# Side-chain replacements in a nanobody against a Bacteroidota dehydratase

The target is a (3R)-hydroxymyristoyl-[acyl-carrier-protein] dehydratase from Bacteroidota, a type of enzyme involved in fatty acid synthesis.

Target sequence: MLIEGLYSVESFEKEGKNVTATVKLNAAHDVFKGHFPGNPVMPGVCMIQIIKELTEQATEKMLFLSVATNVKFMAIINPEKNDTIQLKLTITEEEAIVKVKNTTTFDDTLALKLSATFNILT

Starting nanobody: QVQLVESGGGLVQPGGSLRLSCAASGFTFSGHSMNWYRQVPGQGLEWVTSIDRDGDTEYADSVKGRFTVSRDNPKSTVSLQMNSLKPEDTGVYYCMAIREENFSPDHWGQGTQVTVSS

Predicted complex (target, then binder):
Amino acid sequence: MLIEGLYSVESFEKEGKNVTATVKLNAAHDVFKGHFPGNPVMPGVCMIQIIKELTEQATEKMLFLSVATNVKFMAIINPEKNDTIQLKLTITEEEAIVKVKNTTTFDDTLALKLSATFNILT
Amino acid sequence: QVQLVESGGGLVQPGGSLRLSCAASGFTFSGHSMNWYRQVPGQGLEWVTSIDRDGDTEYADSVKGRFTVSRDNPKSTVSLQMNSLKPEDTGVYYCMAIREENFSPDHWGQGTQVTVSS
């Protein structure tokens, strides 16, 4: 899924295996239309795609999602109320795959936990 | 055609119990994380609970100890047992599915009303 114009990376800091990124969401994006007028909800698939793209930035590899596990949405991300989210990624690179653990927060509220395994595309 | 259909809502007194069910069709249920959300009157959507494809669960603090989520993959259903209900649990409860393997779009049900009132 192409999510052009959905978000911008406001900060991106990598230290070893750990990435901390601050992302600003575009509340006017078409992805928020059609579900709960007046209560836009950040789609979970878009969050997984953001995590993939940040991981691609961190590893400089092209990635394809193999599996996501332990996917838990623990708060609503409503971009009209909170348009800035922080993602903390722990990234482990192996020969053919990349593993990621993510926590996503806004205003110190935990919104999403997931683990993902990506295949490296060559 | 993907469908999620919630059922089991109704009117119940404080302290009562309800069991919600979400029946899924049109996709491979066992490959999805299943989630319950609620829309509380006068407020936005609130996450309630999640159960991943391996059966691991998480709960909002406001429902821990009172609500239990479960899934039945052969029947393509997820259930929410709600005990010790409070007036603040009143709302429209939605089932939501995310495919964990390939970025499939989120799927939302139509909702079922739960009303907790004297």

The site on the target comprises a helix (Gly44 to Lys52), a strand (Leu65 to Thr69), and loop residues including His35, Phe36, Pro43 and Asn70 to Ile76. All structures and binding outcomes here come from computation, not experiment.

Each step modifies the template, meaning the best design so far. The first template is the starting nanobody, which has no reliable pose on the target. Numbering is sequential along each chain and follows no antibody scheme.

## Step 1: Tyrosine in place of Arg53

When tyrosine is introduced in place of Arg53 in CDR2, the predicted complex is about as tight as before. The ring only grazes target Thr69, apparently too little to anchor the binder. The template stays.

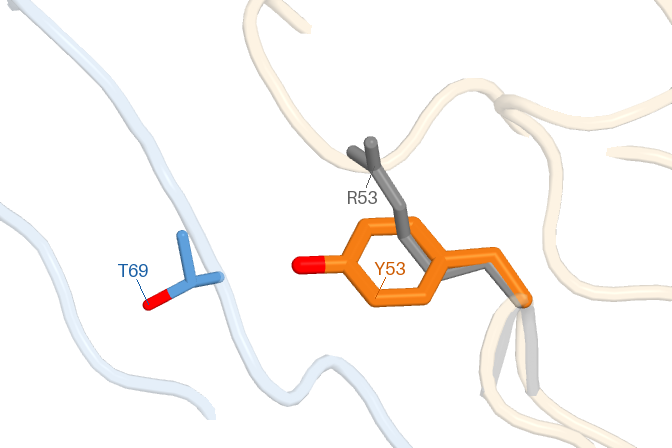
Tyrosine (orange) in place of Arg53 (gray) near target Thr69 (blue), with the old binder superposed on the new pose. Here and below, any dashes link polar atoms that lie close in one sampled model; the text goes by what most predictions agree on, which may be fewer bonds.

## Step 2: Glutamine in place of Glu101, isoleucine in place of Phe103

Per the model, binding after these two CDR3 replacements moves neither up nor down appreciably. Gln101 rests against target Val67, and Ile103 against the nonpolar Val45, Ile48 and Leu65. The contacts are chemically reasonable but bring no evident gain, and neither replacement is kept.

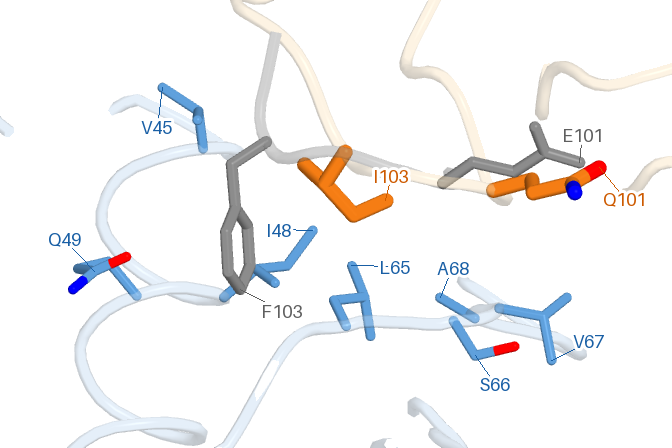
Gln101 and Ile103 with target Val45, Ile48, Gln49 and Leu65 to Ala68.

## Step 3: Arginine in place of Ser50, tryptophan in place of Phe103

Carrying arginine at CDR2 position 50 and tryptophan at CDR3 position 103, the binder is impaired in predicted binding. Both side chains are larger, but without a reliable pose before or after, the loss cannot be traced to either. The pair is dropped.

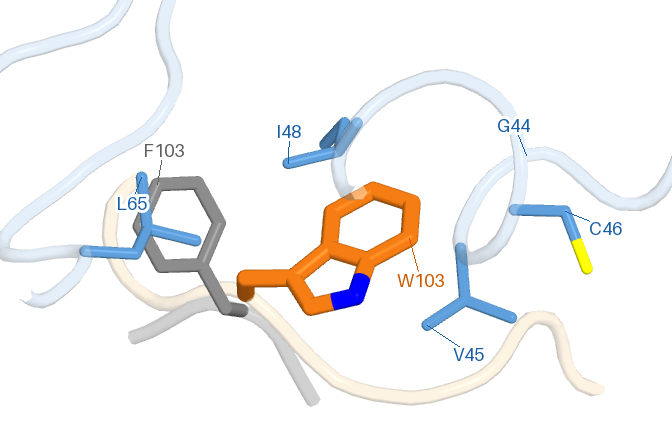
Tryptophan in place of Phe103 near target Gly44 to Cys46, Ile48 and Leu65, with the old binder superposed on the new pose.

## Step 4: Glutamine in place of Thr57

With glutamine in place of Thr57 in CDR2, the modelled complex is essentially no different. The longer polar side chain finds no consistent partner on the target, and the template keeps threonine.

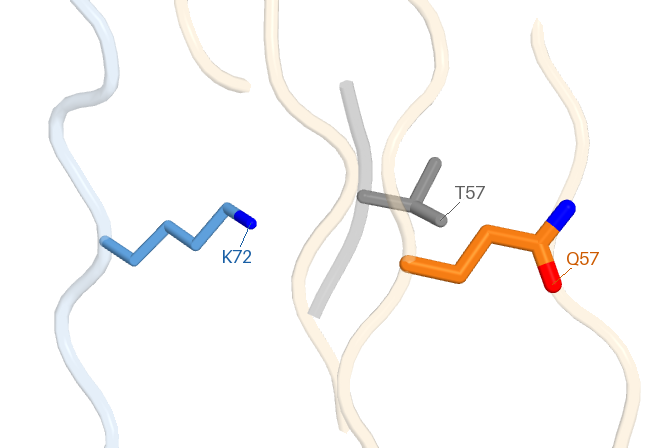
Glutamine in place of Thr57, with target Lys72.

## Step 5: Glycine in place of Ser50

Computed binding holds roughly level with glycine in place of Ser50. Removing this CDR2 side chain leaves the pose undetermined, so there are no contacts to interpret. Serine stays.

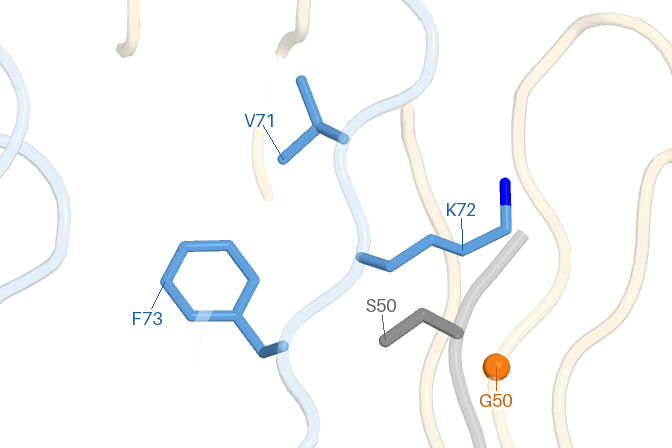
Glycine in place of Ser50, with target Val71, Lys72 and Phe73.

## Step 6: Phenylalanine in place of Glu58, valine in place of Phe103

Carrying these replacements in CDR2 and CDR3, the binder is predicted to bind less well than the template. One trades a charge for an aromatic ring and the other shrinks a nonpolar side chain, but no dependable pose shows which matters. Both are discarded.

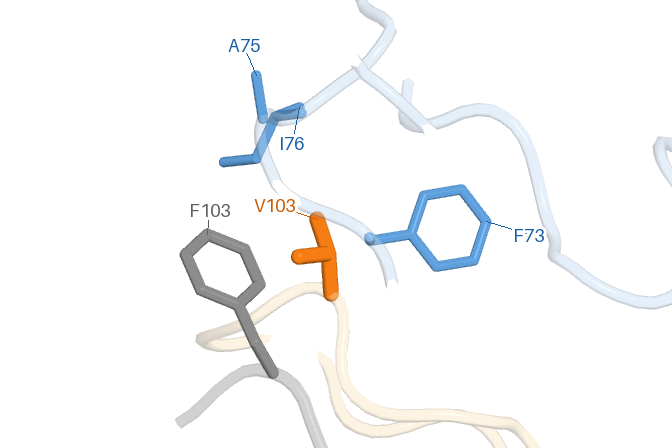
Valine in place of Phe103 near target Phe73, Ala75 and Ile76, with the old binder superposed on the new pose.

## Step 7: Serine in place of Arg99

When serine is introduced in place of Arg99 in CDR3, the predicted complex is far tighter. The binder now has a defined pose, yet Ser99 only brushes target Ile48. The gain therefore probably comes from removing arginine, whose length and charge may keep CDR3 from settling against the nonpolar helix face. This design becomes the template.

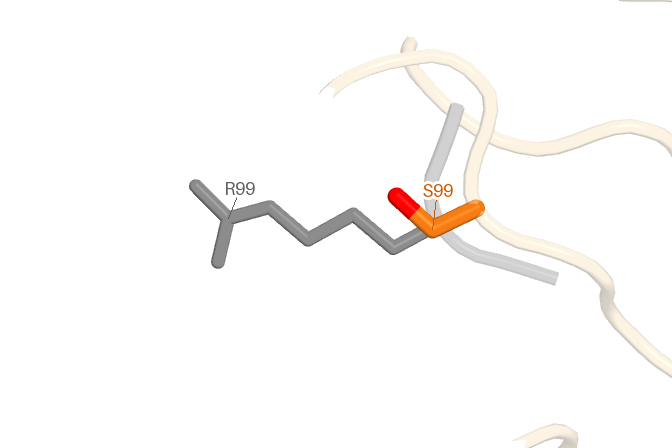
Serine in place of Arg99, with no target residue close enough to be drawn.

## Step 8: Asparagine in place of Asp106

Per the model, binding drops steeply with asparagine in place of Asp106 in CDR3. The aspartate lies against target Pro43 and hydrogen-bonds to the backbone of Gly44 and Val45. Asparagine keeps the Pro43 contact and the Gly44 bond but loses the Val45 bond, and binder Ile98 leaves Gly44. A carboxylate likely suits the exposed backbone NH groups at the start of this helix better than a neutral amide does. Aspartate stays.

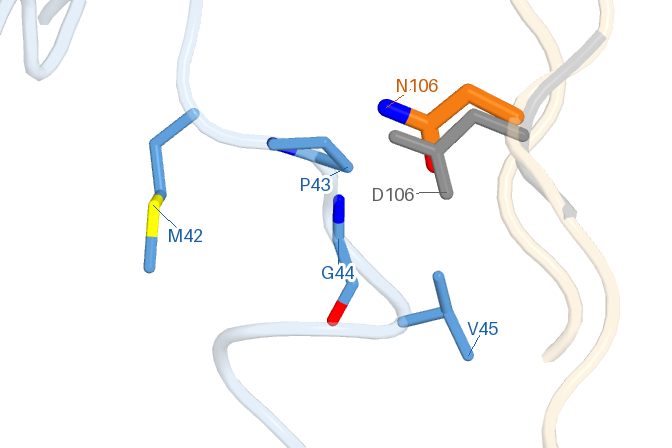
Asparagine in place of Asp106, with target Met42 to Val45.

## Step 9: Tyrosine in place of Arg53, alongside Ser99

Carrying tyrosine in place of Arg53 on the current template, the binder is severely impaired in predicted binding. Light contact with target Val67 and Ala68 gives way to light contact with Thr69, while binder Ser33 loses its packing on Val71 and binder Ile98 its packing on Gly44. The rigid ring may displace the binder, a cost that would not show in step 1, where the template had no settled pose to disturb. Tyrosine is not kept.

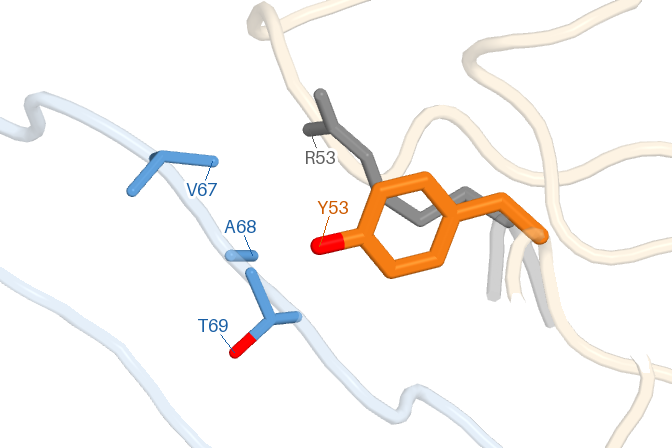
Tyrosine in place of Arg53, with target Val67, Ala68 and Thr69.

## Step 10: Glutamine in place of Asp56

With glutamine in place of Asp56 in CDR2, the computed complex is about as tight as the template's. Both residues merely skim target Asn70 and Lys72, suggesting that the negative charge contributes little despite the nearby lysine. The template stays.

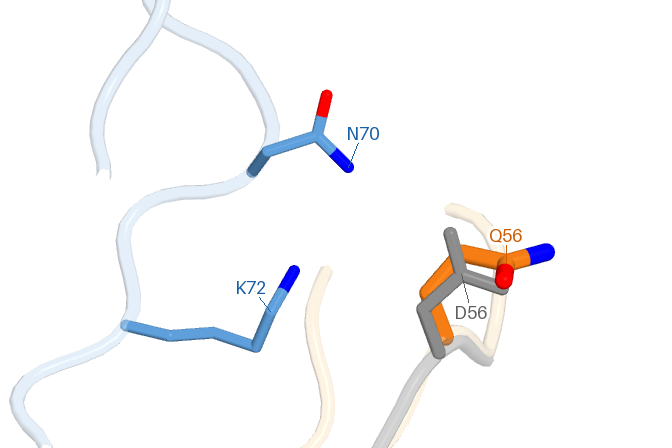
Glutamine in place of Asp56, with target Asn70 and Lys72.

## Step 11: Aspartate in place of Asn35, leucine in place of Pro105

After these replacements in CDR1 and CDR3, modelled binding moves sharply downward. In the template, Asn35 lightly touches target Phe73 and Pro105 lightly touches Val45, whereas the variant has no reliable pose. A charge beside an aromatic ring could be costly, as could losing proline's restraint on the loop, but the effects cannot be separated. Neither is kept.

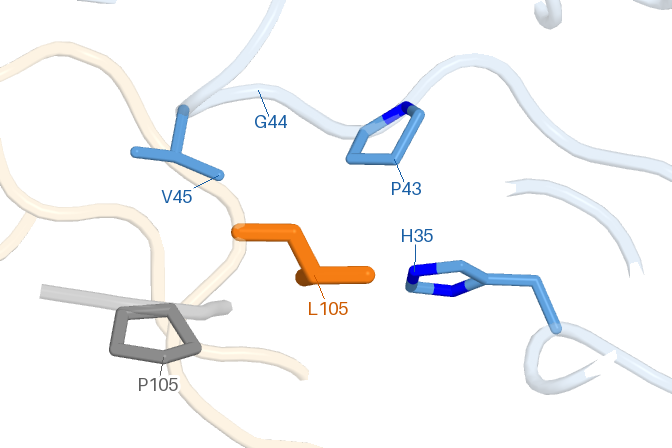
Leucine in place of Pro105 near target His35 and Pro43 to Val45, with the variant superposed on the earlier design's pose.

## Step 12: Lysine in place of Arg53, leucine in place of Phe103

Carrying lysine in CDR2 and leucine in CDR3, the binder is improved in predicted binding. Lys53 remains peripheral, grazing target Thr69 as well as Val67 and Ala68. Leu103 keeps phenylalanine's packing on the nonpolar Val45, Ile48 and Leu65 but gives up the polar Gln49 and Lys52, so it may match the hydrophobic patch more closely.

Elsewhere, binder Asp52 loses a hydrogen bond to target Asn70, and binder Ile98 and Glu100 lose, respectively, packing and a hydrogen bond with Val71. The contacts thus do not fully explain the gain, and neither replacement can be credited alone. Both enter the template.

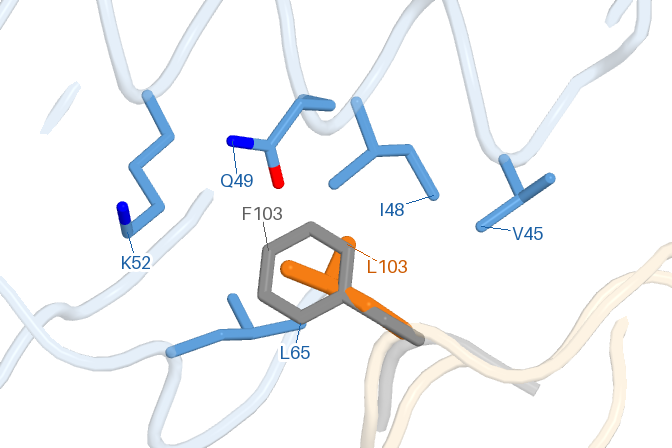
Leucine in place of Phe103, with target Val45, Ile48, Gln49, Lys52 and Leu65.

## Step 13: Arginine in place of Glu101

When arginine is introduced in place of Glu101 in CDR3, the predicted complex is much the same. Both residues sit loosely by target Leu65 and Ser66. Arginine also reaches Val67, and binder Leu103 gains packing on Gln49. Tolerance of a charge reversal suggests a largely exposed position. Glutamate stays.

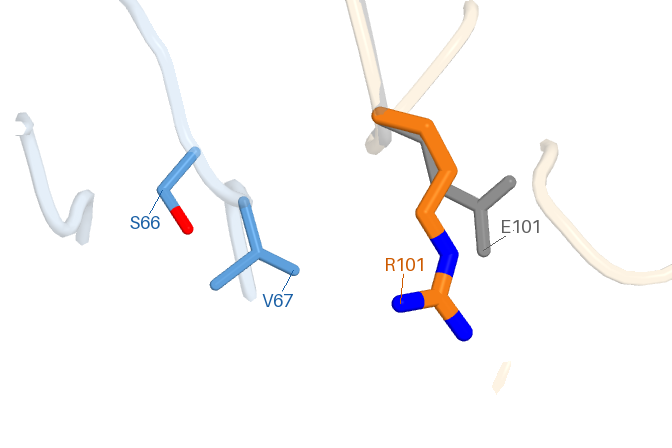
Arginine in place of Glu101, with target Ser66 and Val67.

## Step 14: Isoleucine in place of Asp106

Per the model, binding falls far below the template's with isoleucine in place of Asp106. Aspartate packs against target Pro43 and Gly44 and bonds to the Gly44 and Val45 backbone. Isoleucine's side chain cannot form such bonds, and the pose becomes unreliable. Together with step 8, this points to a need for the carboxylate, which is retained.

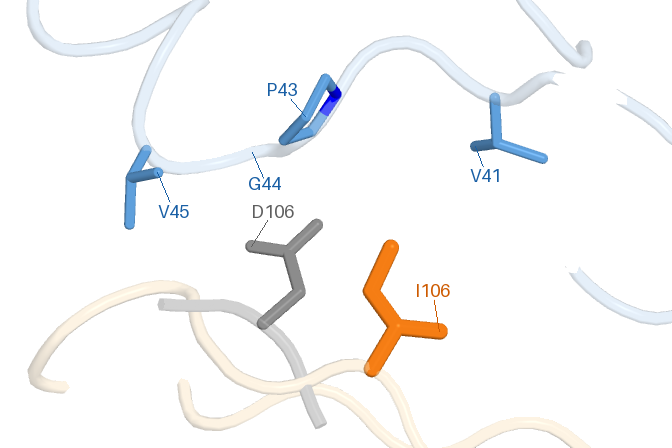
Isoleucine in place of Asp106, with target Val41 and Pro43 to Val45.

## Step 15: Valine in place of Glu100

Carrying valine in place of Glu100 in CDR3, the binder is impaired in computed binding. The backbone-to-backbone hydrogen bond with target Ala68 and the packing on that residue persist. Packing on Val71 is lost, while binder Lys53 now packs against Thr69. A branched, nonpolar side chain may fit poorly beside the strand's exposed polar backbone. Valine is not kept.

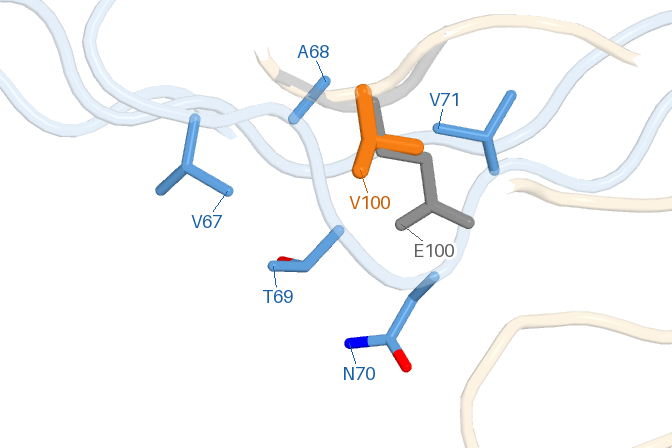
Valine in place of Glu100, with target Val67 to Val71.

## Step 16: Asparagine in place of Glu100

When asparagine is introduced in place of Glu100, the predicted complex is tighter. Like valine, it keeps the bond and packing with target Ala68 and loses the packing on Val71, so that loss alone cannot account for valine's result. Binder Ser33 also loses a hydrogen bond to the Val71 backbone. The contacts do not explain the gain, though a short, neutral, polar side chain may suit this strand edge. The replacement is kept.

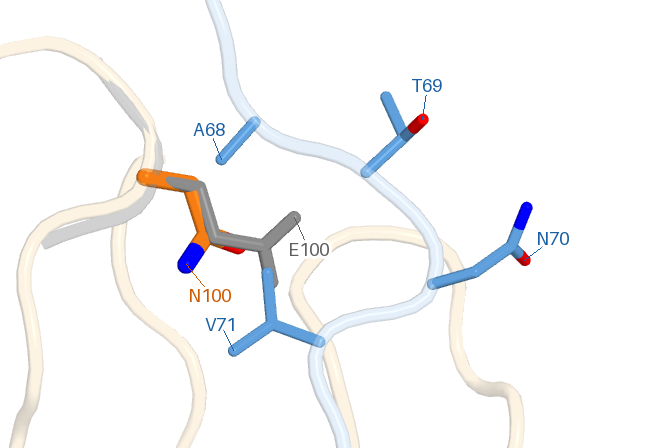
Asparagine in place of Glu100, with target Ala68 to Val71.

## The resulting design

The best design is that of step 16, with Lys53, Ser99, Asn100 and Leu103. It is predicted to bind far better than the start, and its interface is modelled with confidence.

Final nanobody: QVQLVESGGGLVQPGGSLRLSCAASGFTFSGHSMNWYRQVPGQGLEWVTSIDKDGDTEYADSVKGRFTVSRDNPKSTVSLQMNSLKPEDTGVYYCMAISNENLSPDHWGQGTQVTVSS

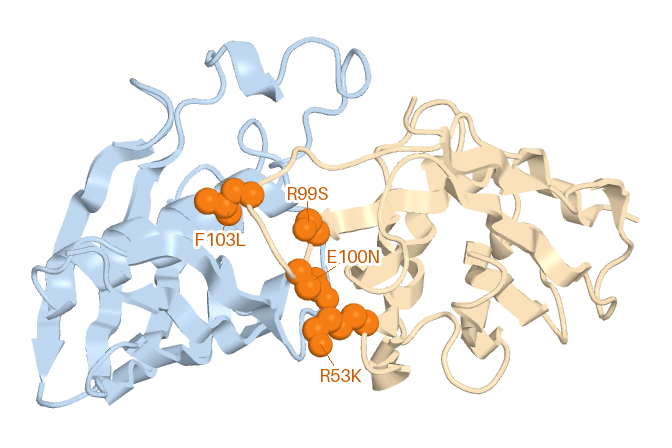
The whole final complex, with the target pale blue, the binder pale orange and side chains that differ from the start as orange spheres.

## What the target wants from a binder

The predictions favor a CDR3 fitted to the target's helix and strand. Binder position 106 calls for aspartate to engage the Gly44 and Val45 backbone, and position 99 does far better with a small serine than with arginine. Position 100 pairs with the backbone of target Ala68 and prefers asparagine to glutamate or valine. Nonpolar Ile98 covers target Gly44 and Phe73, while Leu103 covers Val45, Ile48 and Leu65, although leucine is tested only together with Lys53.

In the final model, CDR2 supplies polar contacts. Ser50 and Asp52 bond to the backbone of target Phe73 and Asn70, respectively, and Glu58 forms a salt bridge with Lys72. The framework adds mostly aromatic packing: Trp47 on target Phe73 to Ala75, Tyr37 and Leu45 on Ile76, and Leu45, Tyr94 and Trp108 around Phe36. These roles rest on the modelled structure more than on individual replacements.

Binder positions 56 and 101 appear tolerant. The predictions argue against arginine at 99, asparagine or isoleucine at 106, valine at 100, tyrosine at 53 once the pose is established, and the combination of Asp35 with Leu105.